# Designing a minibinder against Psb28

The target is Psb28, a photosystem II reaction center protein from Acaryochloris marina.

Target sequence: MSAAIQFIRGVDEEVIPDVRLTRAKDGSSGRAIFYFENPNLIQEGKLEVMGMYLQDEEGELTTLDVSAKFVNGKPHAIEANYDMKSEEEWDRFMRFMNRYAESHGLGFSKS

Starting sequence of the 64-residue minibinder: MKKVFDVKFFIDGRWIPHEVEADADATLNEQFDKAFERLDEIEKERGLKDKKKGYVEFTFSAKN

The two are predicted to dock like this:
Amino acid sequence: MSAAIQFIRGVDEEVIPDVRLTRAKDGSSGRAIFYFENPNLIQEGKLEVMGMYLQDEEGELTTLDVSAKFVNGKPHAIEANYDMKSEEEWDRFMRFMNRYAESHGLGFSKS
Amino acid sequence: MKKVFDVKFFIDGRWIPHEVEADADATLNEQFDKAFERLDEIEKERGLKDKKKGYVEFTFSAKN
Repeated sequence: MSAAIQFIRGVDEEVIPDVRLTRAKDGSSGRAIFYFENPNLIQEGKLEVMGMYLQDEEGELTTLDVSAKFVNGKPHAIEANYDMKSEEEWDRFMRFMNRYAESHGLGFSKS
Repeated sequence: MKKVFDVKFFIDGRWIPHEVEADADATLNEQFDKAFERLDEIEKERGLKDKKKGYVEFTFSAKN
């Protein structure tokens, strides 16, 4: 198994998110905000999301800061926040992101 | 081999769009390194040398 994102452990989410990735200048903190528009979980009618699980060859990174976004009372997107509080946590997350991006063809922001 | 990447810097309590040059095949870590170098330059030019609340933001997504 290469890198994958899961909302239910063992079930890969195939919709590719937009990721907004923020890093503090002093290296003290980082945050990744994942935004999944109409993810497979919503398309399959599974609305009880407890967390987001980032899986790769090194193991699992977990966040419970996950919420559904609704439009006209219907779930439309899932947003998840992954916080990092050290350079070590940032480096570990970045290894996951590089693997995931390579496996799924994510592009970096461009000009 | 150089490309210009869009970023946002947090300067004086505001997110301000900027551009940062890095190799086209730069890793995300390398892009952040270049972005922080540019942020340091901008802060120095504006007389903000002791500010510790600077942030850099990148966005990336699937190619369609």

The site on Psb28 comprises a strand from Asp18 to Ala24 with the adjoining Lys25, a helix bearing Trp90, Met94, Met97 and Asn98, and the C-terminal segment from Gly105 to Ser111. The starting binder meets it mainly through its first strand, its helix and its third strand.

All structures and outcomes here are computed, so statements about binding describe predicted interface quality and have not been tested by experiment. Each variant adds mutations to the working design, the best binder so far, and is compared with it. Mutations are always in the binder, and the partners a binder residue contacts are always the target's.

## The strand ends and the Lys25 loop

What do S61M and K63Y do, given that binder Ser61 rests against target Asp18 and binder Lys63 grazes Gly107, Phe108 and Lys110?

The variant ranks about level with the starting design, which is retained. Met61 and Tyr63 make backbone hydrogen bonds to target Gly107 and Gly105, and the tyrosine lies against Leu106, Gly107 and Lys110. Losses elsewhere, including binder Asp6's hydrogen bond to Ser111, may offset these gains.

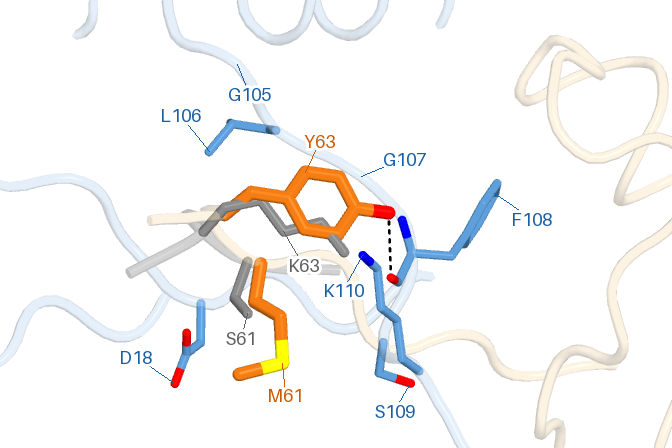
K63Y and S61M beside target Asp18 and Gly105 through Lys110, with old side chains gray, new ones orange and target residues blue. The close-ups each come from a single predicted structure, whose polar contacts are dashed; the discussion ignores those that don't recur across predictions.

Binder Val4 pairs its backbone with target Ser111, and binder Asp40 forms a salt bridge with Lys25. What follows from V4K and D40Q?

The pair is predicted to weaken binding slightly and is dropped. Lys4 only brushes the target's tail, and Gln40 has no steady partner. Losing either the backbone bond or the charge pair could be responsible.

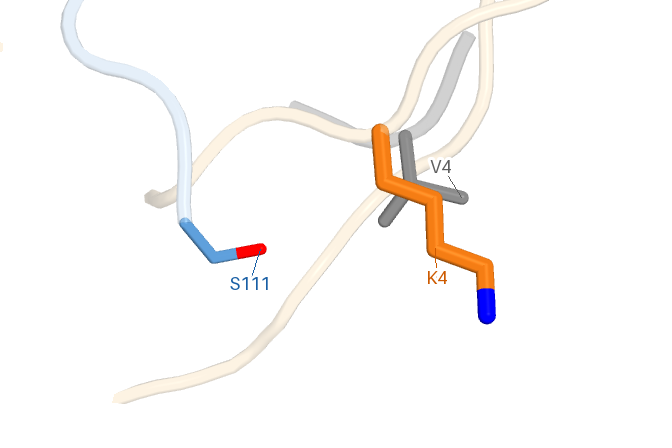
V4K beside target Ser111.

How do V4L, N29D and G54E fare, where binder Val4 pairs with Ser111, Asn29 skims Trp90 and Met94, and Gly54 bonds to the backbone of Lys25?

This variant ranks higher and becomes the working design. Glu54 keeps the backbone bond while adding packing and a salt bridge with target Lys25. Leu4 and Asp29 make only light contact, so the new side chain at 54 is a plausible contributor, though it is not tested alone.

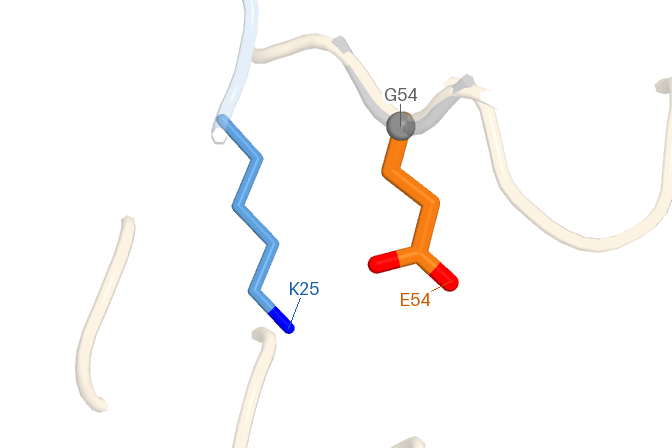
G54E beside target Lys25.

Binder Ser61 and Lys63 now bond to the backbones of target Gly107 and Gly105. What happens with S61R and K63E?

Predicted affinity is essentially unchanged, and the working design stays. Both backbone bonds persist, Arg61 forms a salt bridge with target Asp18, and Glu63 reaches Leu106. Binder Glu57 loses its bridge to Arg20, so one charge pair may simply replace another.

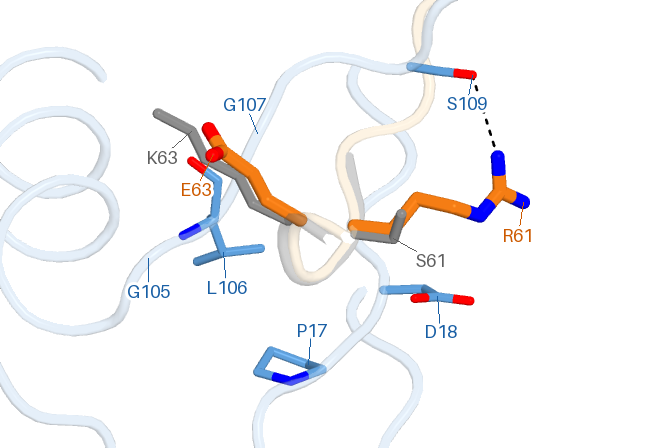
S61R and K63E near target Asp18, Gly105, Leu106, Gly107 and Ser109.

## The hydrophobic center and the paired strand

Binder Trp15 grazes Thr22, Gln31 leans on Phe108, and Phe60 sits among Val19, Leu21 and Leu106 through Phe108. What comes of W15H, Q31Y and F60M?

The variant ranks about the same and is not kept. His15 has no steady contact, Tyr31 stays on target Phe108, and Met60 meets Met97, Leu106 and Phe108. This greasy patch apparently accepts a flexible side chain in place of a ring.

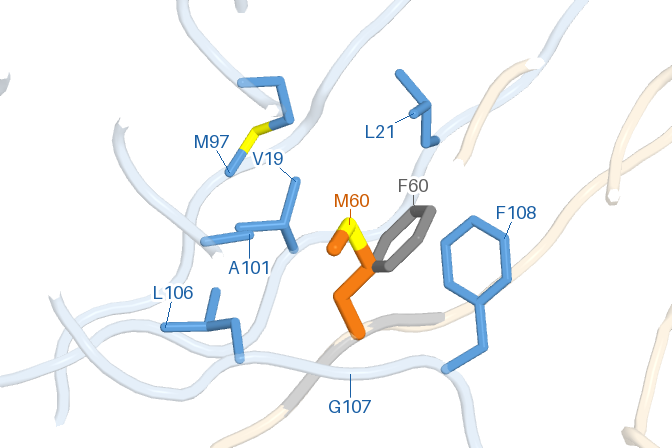
F60M among target Val19, Leu21, Met97, Leu106 and Phe108.

What about Q31W and F58L, with binder Gln31 against target Phe108 and binder Phe58 bonded to the backbone of Leu21?

They are expected to reduce affinity slightly and are set aside. Trp31 and Leu58 both touch target Phe108, and Leu58 also packs against Leu21. Binder Leu28 loses Met94 and Phe108, suggesting that the new packing comes at a neighbor's expense.

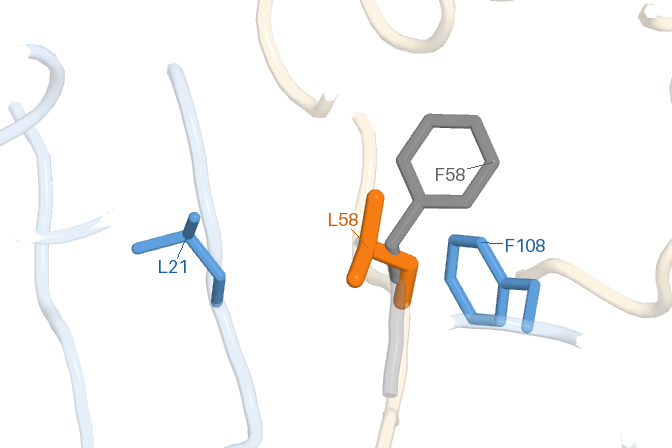
F58L beside target Leu21 and Phe108.

Binder Phe32 contacts Leu21, Arg23, Trp90 and Met94, Phe36 covers Arg23 through Lys25, and Thr59 and Lys63 pair with Ser109 and Gly105. How does the design respond to F32Y, F36T, T59S and K63V?

The combination is predicted to weaken binding greatly and is discarded. Ser59 and Val63 keep their backbone pairing, but Tyr32 loses target Leu21 and Met94, and Thr36 scarcely reaches Lys25. Thinner packing along the binder's helix is a likely cause, perhaps compounded by the loss of binder Glu54's salt bridge.

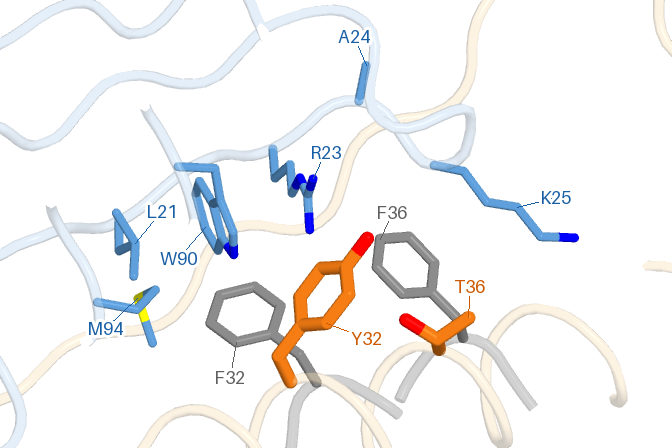
F32Y and F36T near target Leu21, Arg23, Lys25, Trp90 and Met94.

F36Y and F60Y add hydroxyls to the rings lying against target Arg23 through Lys25 and in the Val19 patch, respectively. Does it matter?

Predicted binding hardly moves, and neither mutation is kept. Tyr36 hydrogen-bonds to the backbone of target Ala24 and still touches Lys25, while Tyr60 preserves the old contacts. Both places seem to have room for a hydroxyl.

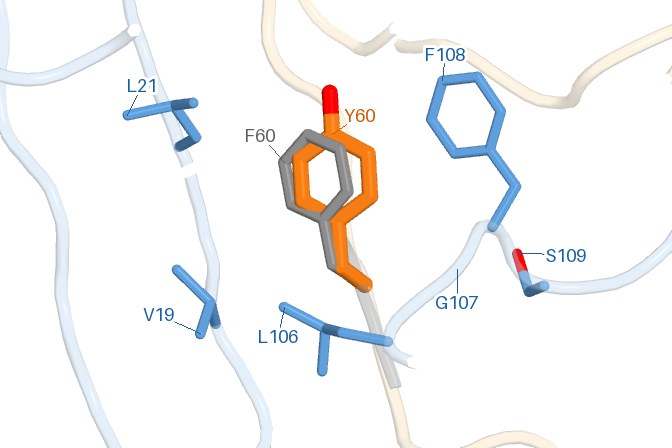
F60Y among target Val19, Leu21, Leu106 and Phe108.

What is the effect of W15Y, Q31I and V56W, where binder Trp15 skims Thr22, Gln31 touches Phe108 and Val56 pairs with the backbone of Arg23?

The variant ranks far lower and is rejected. No reliable bound arrangement emerges, so its contacts cannot be read. One possibility is that a bulky tryptophan at 56 disturbs the binder's fold or its strand pairing.

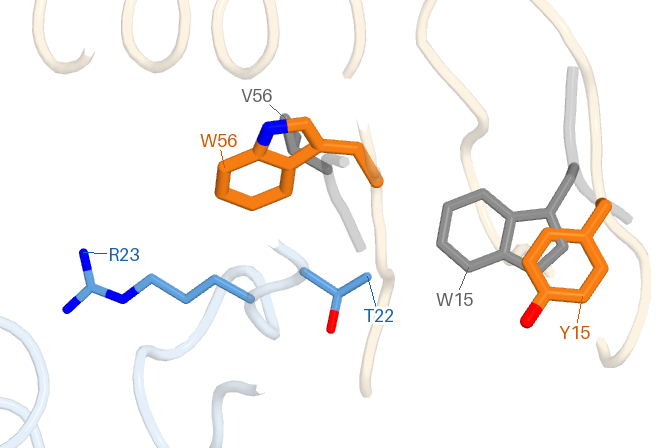
V56W and W15Y with target Thr22 and Arg23.

Binder Glu19 lightly touches target Ser111. What if E19Q joins Q31W and V56E, at the positions contacting Phe108 and Arg23?

These mutations are expected to reduce affinity sharply and are also rejected. Again the binder cannot be placed with confidence. Both variants that replace Val56 fare badly, hinting that a compact, strand-favoring side chain matters there, although both also change binder Gln31.

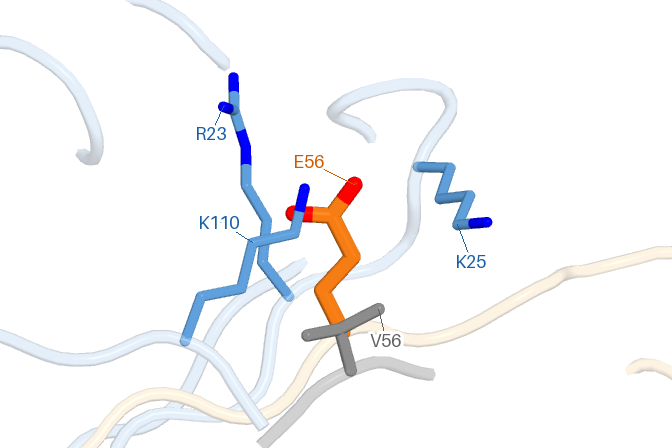
V56E with target Arg23, Lys25 and Lys110.

Binder Phe60 still occupies the Val19 patch, and Lys63 pairs with Gly105 while touching Gly107. How do F60L and K63E compare?

They are predicted to strengthen binding, and both enter the working design. Leu60 exchanges target Leu106 for Met97, while Glu63 lies along Gly105 through Gly107. Leucine may fit the patch better, since K63E brought no gain alongside S61R, but neither mutation is isolated.

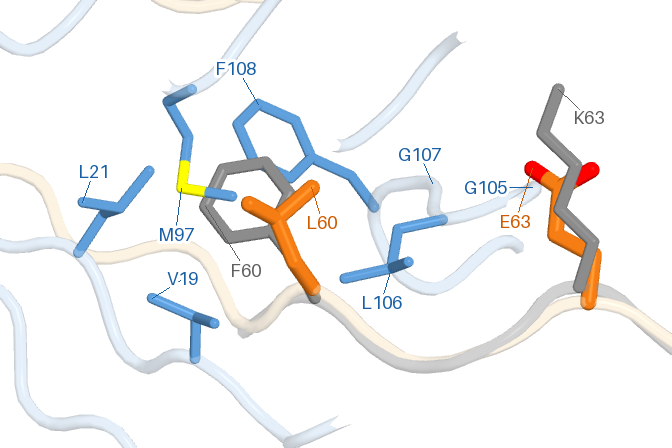
F60L and K63E near target Val19, Leu21, Met97 and Gly105 through Phe108.

## The helix face and the polar rim

Binder Asp29 hydrogen-bonds to Asn98, Glu54 bridges to Lys25, Phe58 touches Phe108, and Ser61 hydrogen-bonds to Asp18. What results from D29T, E54A, F58M and S61R?

The variant ranks slightly higher and is carried forward. Thr29 and Met58 preserve their predecessors' contacts, Ala54 touches target Lys25 without the salt bridge, and Arg61 gains one with Asp18. Binder Glu19 also bridges to Lys110. The new charge pairs may narrowly outweigh the losses, and an acid at 54 appears dispensable.

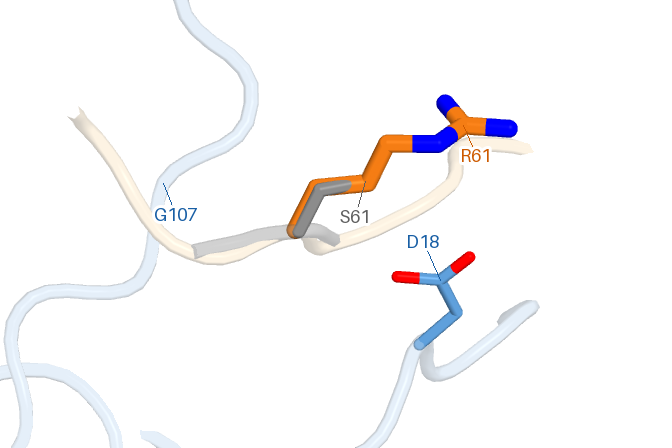
S61R beside target Asp18 and Gly107.

What do H18E, T27N and F32M do, when binder His18 has no steady partner, Thr27 grazes Asn98, and Phe32 meets Leu21, Arg23, Trp90 and Phe108?

Together they are expected to enhance affinity, and they join the working design. Glu18 stays off the interface, Asn27 settles against target Asn98, and Met32 keeps Leu21 and Trp90. Binder Asp6 gains bonds to the backbones of Ser109 and Ser111. A flexible methionine may let the binder seat better, though the credit cannot be divided.

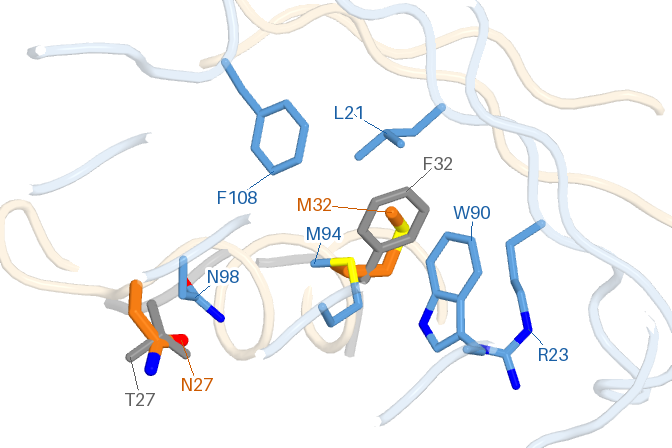
F32M and T27N near target Leu21, Arg23, Trp90, Asn98 and Phe108.

Binder Asp6 engages Ser109 through Ser111, Thr59 pairs with Ser109, and Arg61 bridges to Asp18. Where do D6S, T59R and R61K lead?

The variant ranks lower and is left behind. Ser6 keeps only its backbone bond to target Ser109. Arg59 takes over the Asp18 bridge, which Lys61 does not make, but lies close to the target's positive Arg20. That repulsion and the reduced contact with the tail could both contribute.

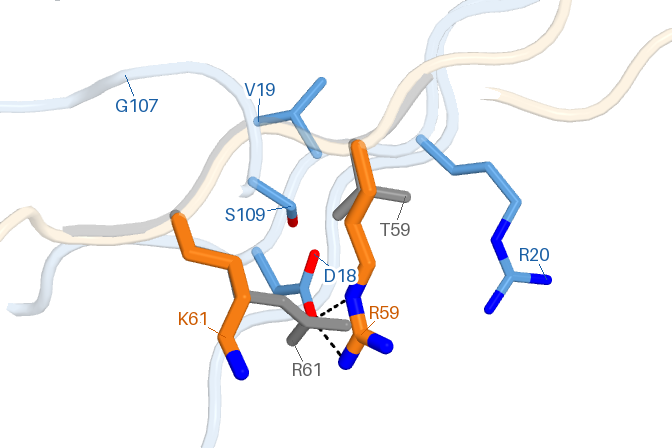
T59R and R61K near target Asp18, Arg20, Gly107 and Ser109.

How do N27Y and L39Q fare, with binder Asn27 resting on target Asn98 and binder Leu39 on Lys25?

They are predicted to strengthen binding and pass into the working design. Tyr27 and Gln39 only brush those same partners, while binder Lys3 and Phe5 gain contact with Lys110 and Leu4 pairs with Ser111. The contacts at the mutated positions do not explain the gain.

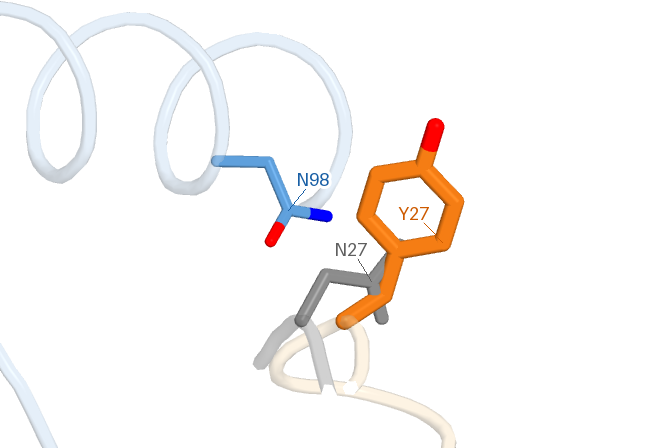
N27Y beside target Asn98.

## The third strand and the target's tail

Binder Asp6 hydrogen-bonds to Ser109 and Ser111, while Met58 pairs with Leu21 and touches Phe108. What follows from D6E and M58Y?

The pair is expected to reduce affinity greatly and is dropped. Glu6 retains only a glancing contact with target Ser109, while Tyr58 lies against Leu21 and Phe108. The longer acid may miss the geometry of the tail's hydrogen bonds, or the tyrosine hydroxyl may suit its nonpolar surroundings poorly.

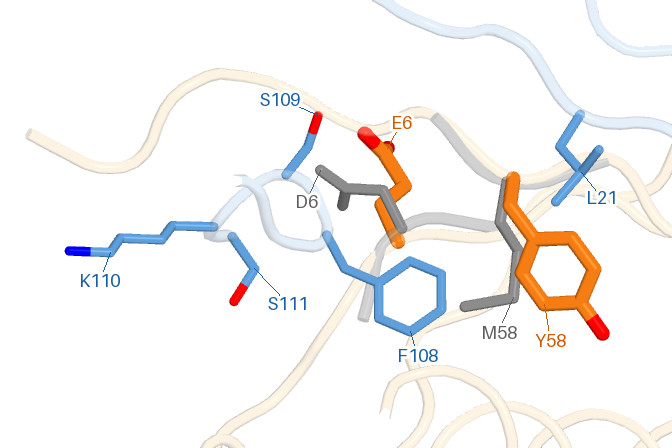
M58Y and D6E near target Leu21 and Phe108 through Ser111.

What happens with Y27N and A62K, where binder Tyr27 skims Asn98 and Ala62 lightly touches Ile16, Gly105 and Leu106?

This variant ranks lower, so the working design stands. Asn27 packs against target Asn98 again, and Lys62 reaches Ile16 and the backbone of His104. The first-strand contacts that arrived with N27Y and L39Q disappear, which may outweigh the local gains.

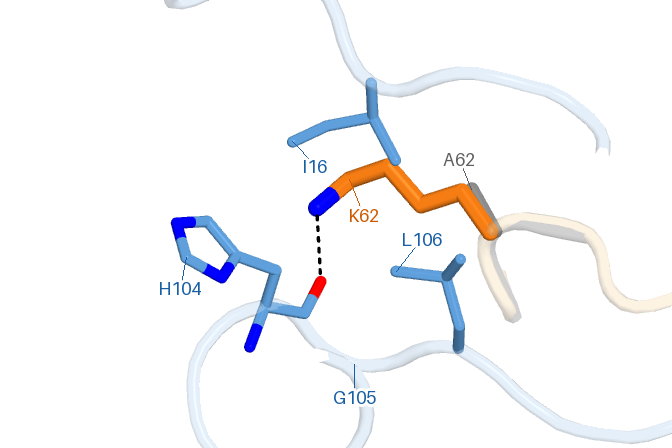
A62K near target Ile16, His104, Gly105 and Leu106.

Binder Tyr55 covers Thr22 through Ala24, Met58 touches Phe108, Leu60 fills the Val19 patch, and Arg61 bridges to Asp18. What comes of Y55K, M58Y, L60V and R61Y?

They are predicted to weaken binding severely and are not adopted. The complex is too uncertain to interpret. Changing so much of the third strand may remove packing and charge pairing together. M58Y features in another large drop, but is never tested alone.

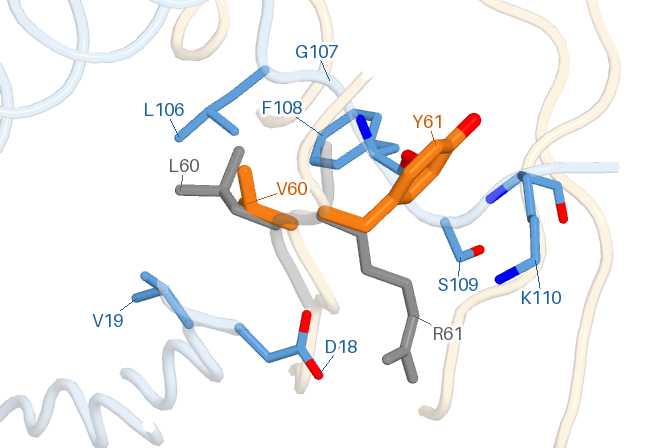
R61Y and L60V with target Asp18, Val19 and Leu106 through Lys110.

Binder Tyr27 grazes Asn98, while Glu63 pairs with Gly105 and forms a salt bridge with Lys110. What do Y27S and E63L do?

They are expected to reduce affinity and are not kept. Ser27 still skims target Asn98, and Leu63 lies along Gly105 through Gly107 but cannot pair with a charge. Binder Asp6 also loses contacts with Ser109 and Lys110, so a poorer fit to the tail is a plausible cause.

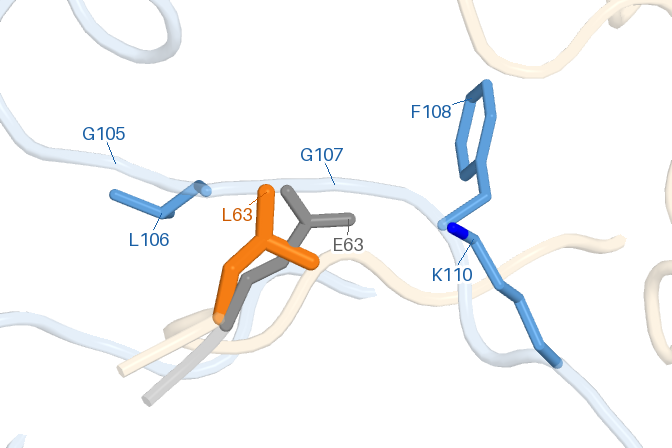
E63L near target Gly105 through Phe108 and Lys110.

## The whole interface

The best design carries V4L, H18E, T27Y, D29T (originally Asn29), F32M, L39Q, G54A, F58M, F60L, S61R and K63E. It ranks far higher than the start, and its interface is predicted with confidence.

Final sequence: MKKLFDVKFFIDGRWIPEEVEADADAYLTEQMDKAFERQDEIEKERGLKDKKKAYVEMTLRAEN

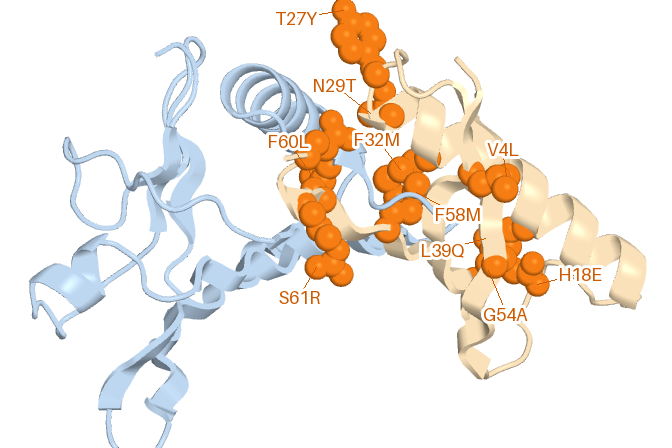
The final complex, with the target pale blue, the binder pale orange and side chains that differ from the start as orange spheres.

The predictions favor a binder whose residues 54 to 63 pair through their backbone with both the target's Val19 to Lys25 stretch and its Gly105 to Ser109 stretch. Around that pairing they favor moderately sized nonpolar side chains: binder Val56, Met58 and Leu60 on the strand, and Leu28 and Met32 facing target Trp90, Met94, Met97 and Phe108. Aromatic rings at binder positions 36 and 55 cover target Arg23 and Ala24.

At the rim they favor complementary charges, with binder Arg61 opposite Asp18, Glu57 opposite Arg20, Asp40 and Glu43 opposite Lys25, and Glu63 opposite Lys110. The binder's short Asp6 supplies hydrogen bonds to the target's tail.

Lower-ranking variants argue against bulk or charge at binder position 56, tyrosine at 58, tyrosine at 32 combined with a small residue at 36, a positive charge at 59, and replacing Asp6 or Tyr27. Each caution is an inference, because every one of these mutations comes with others.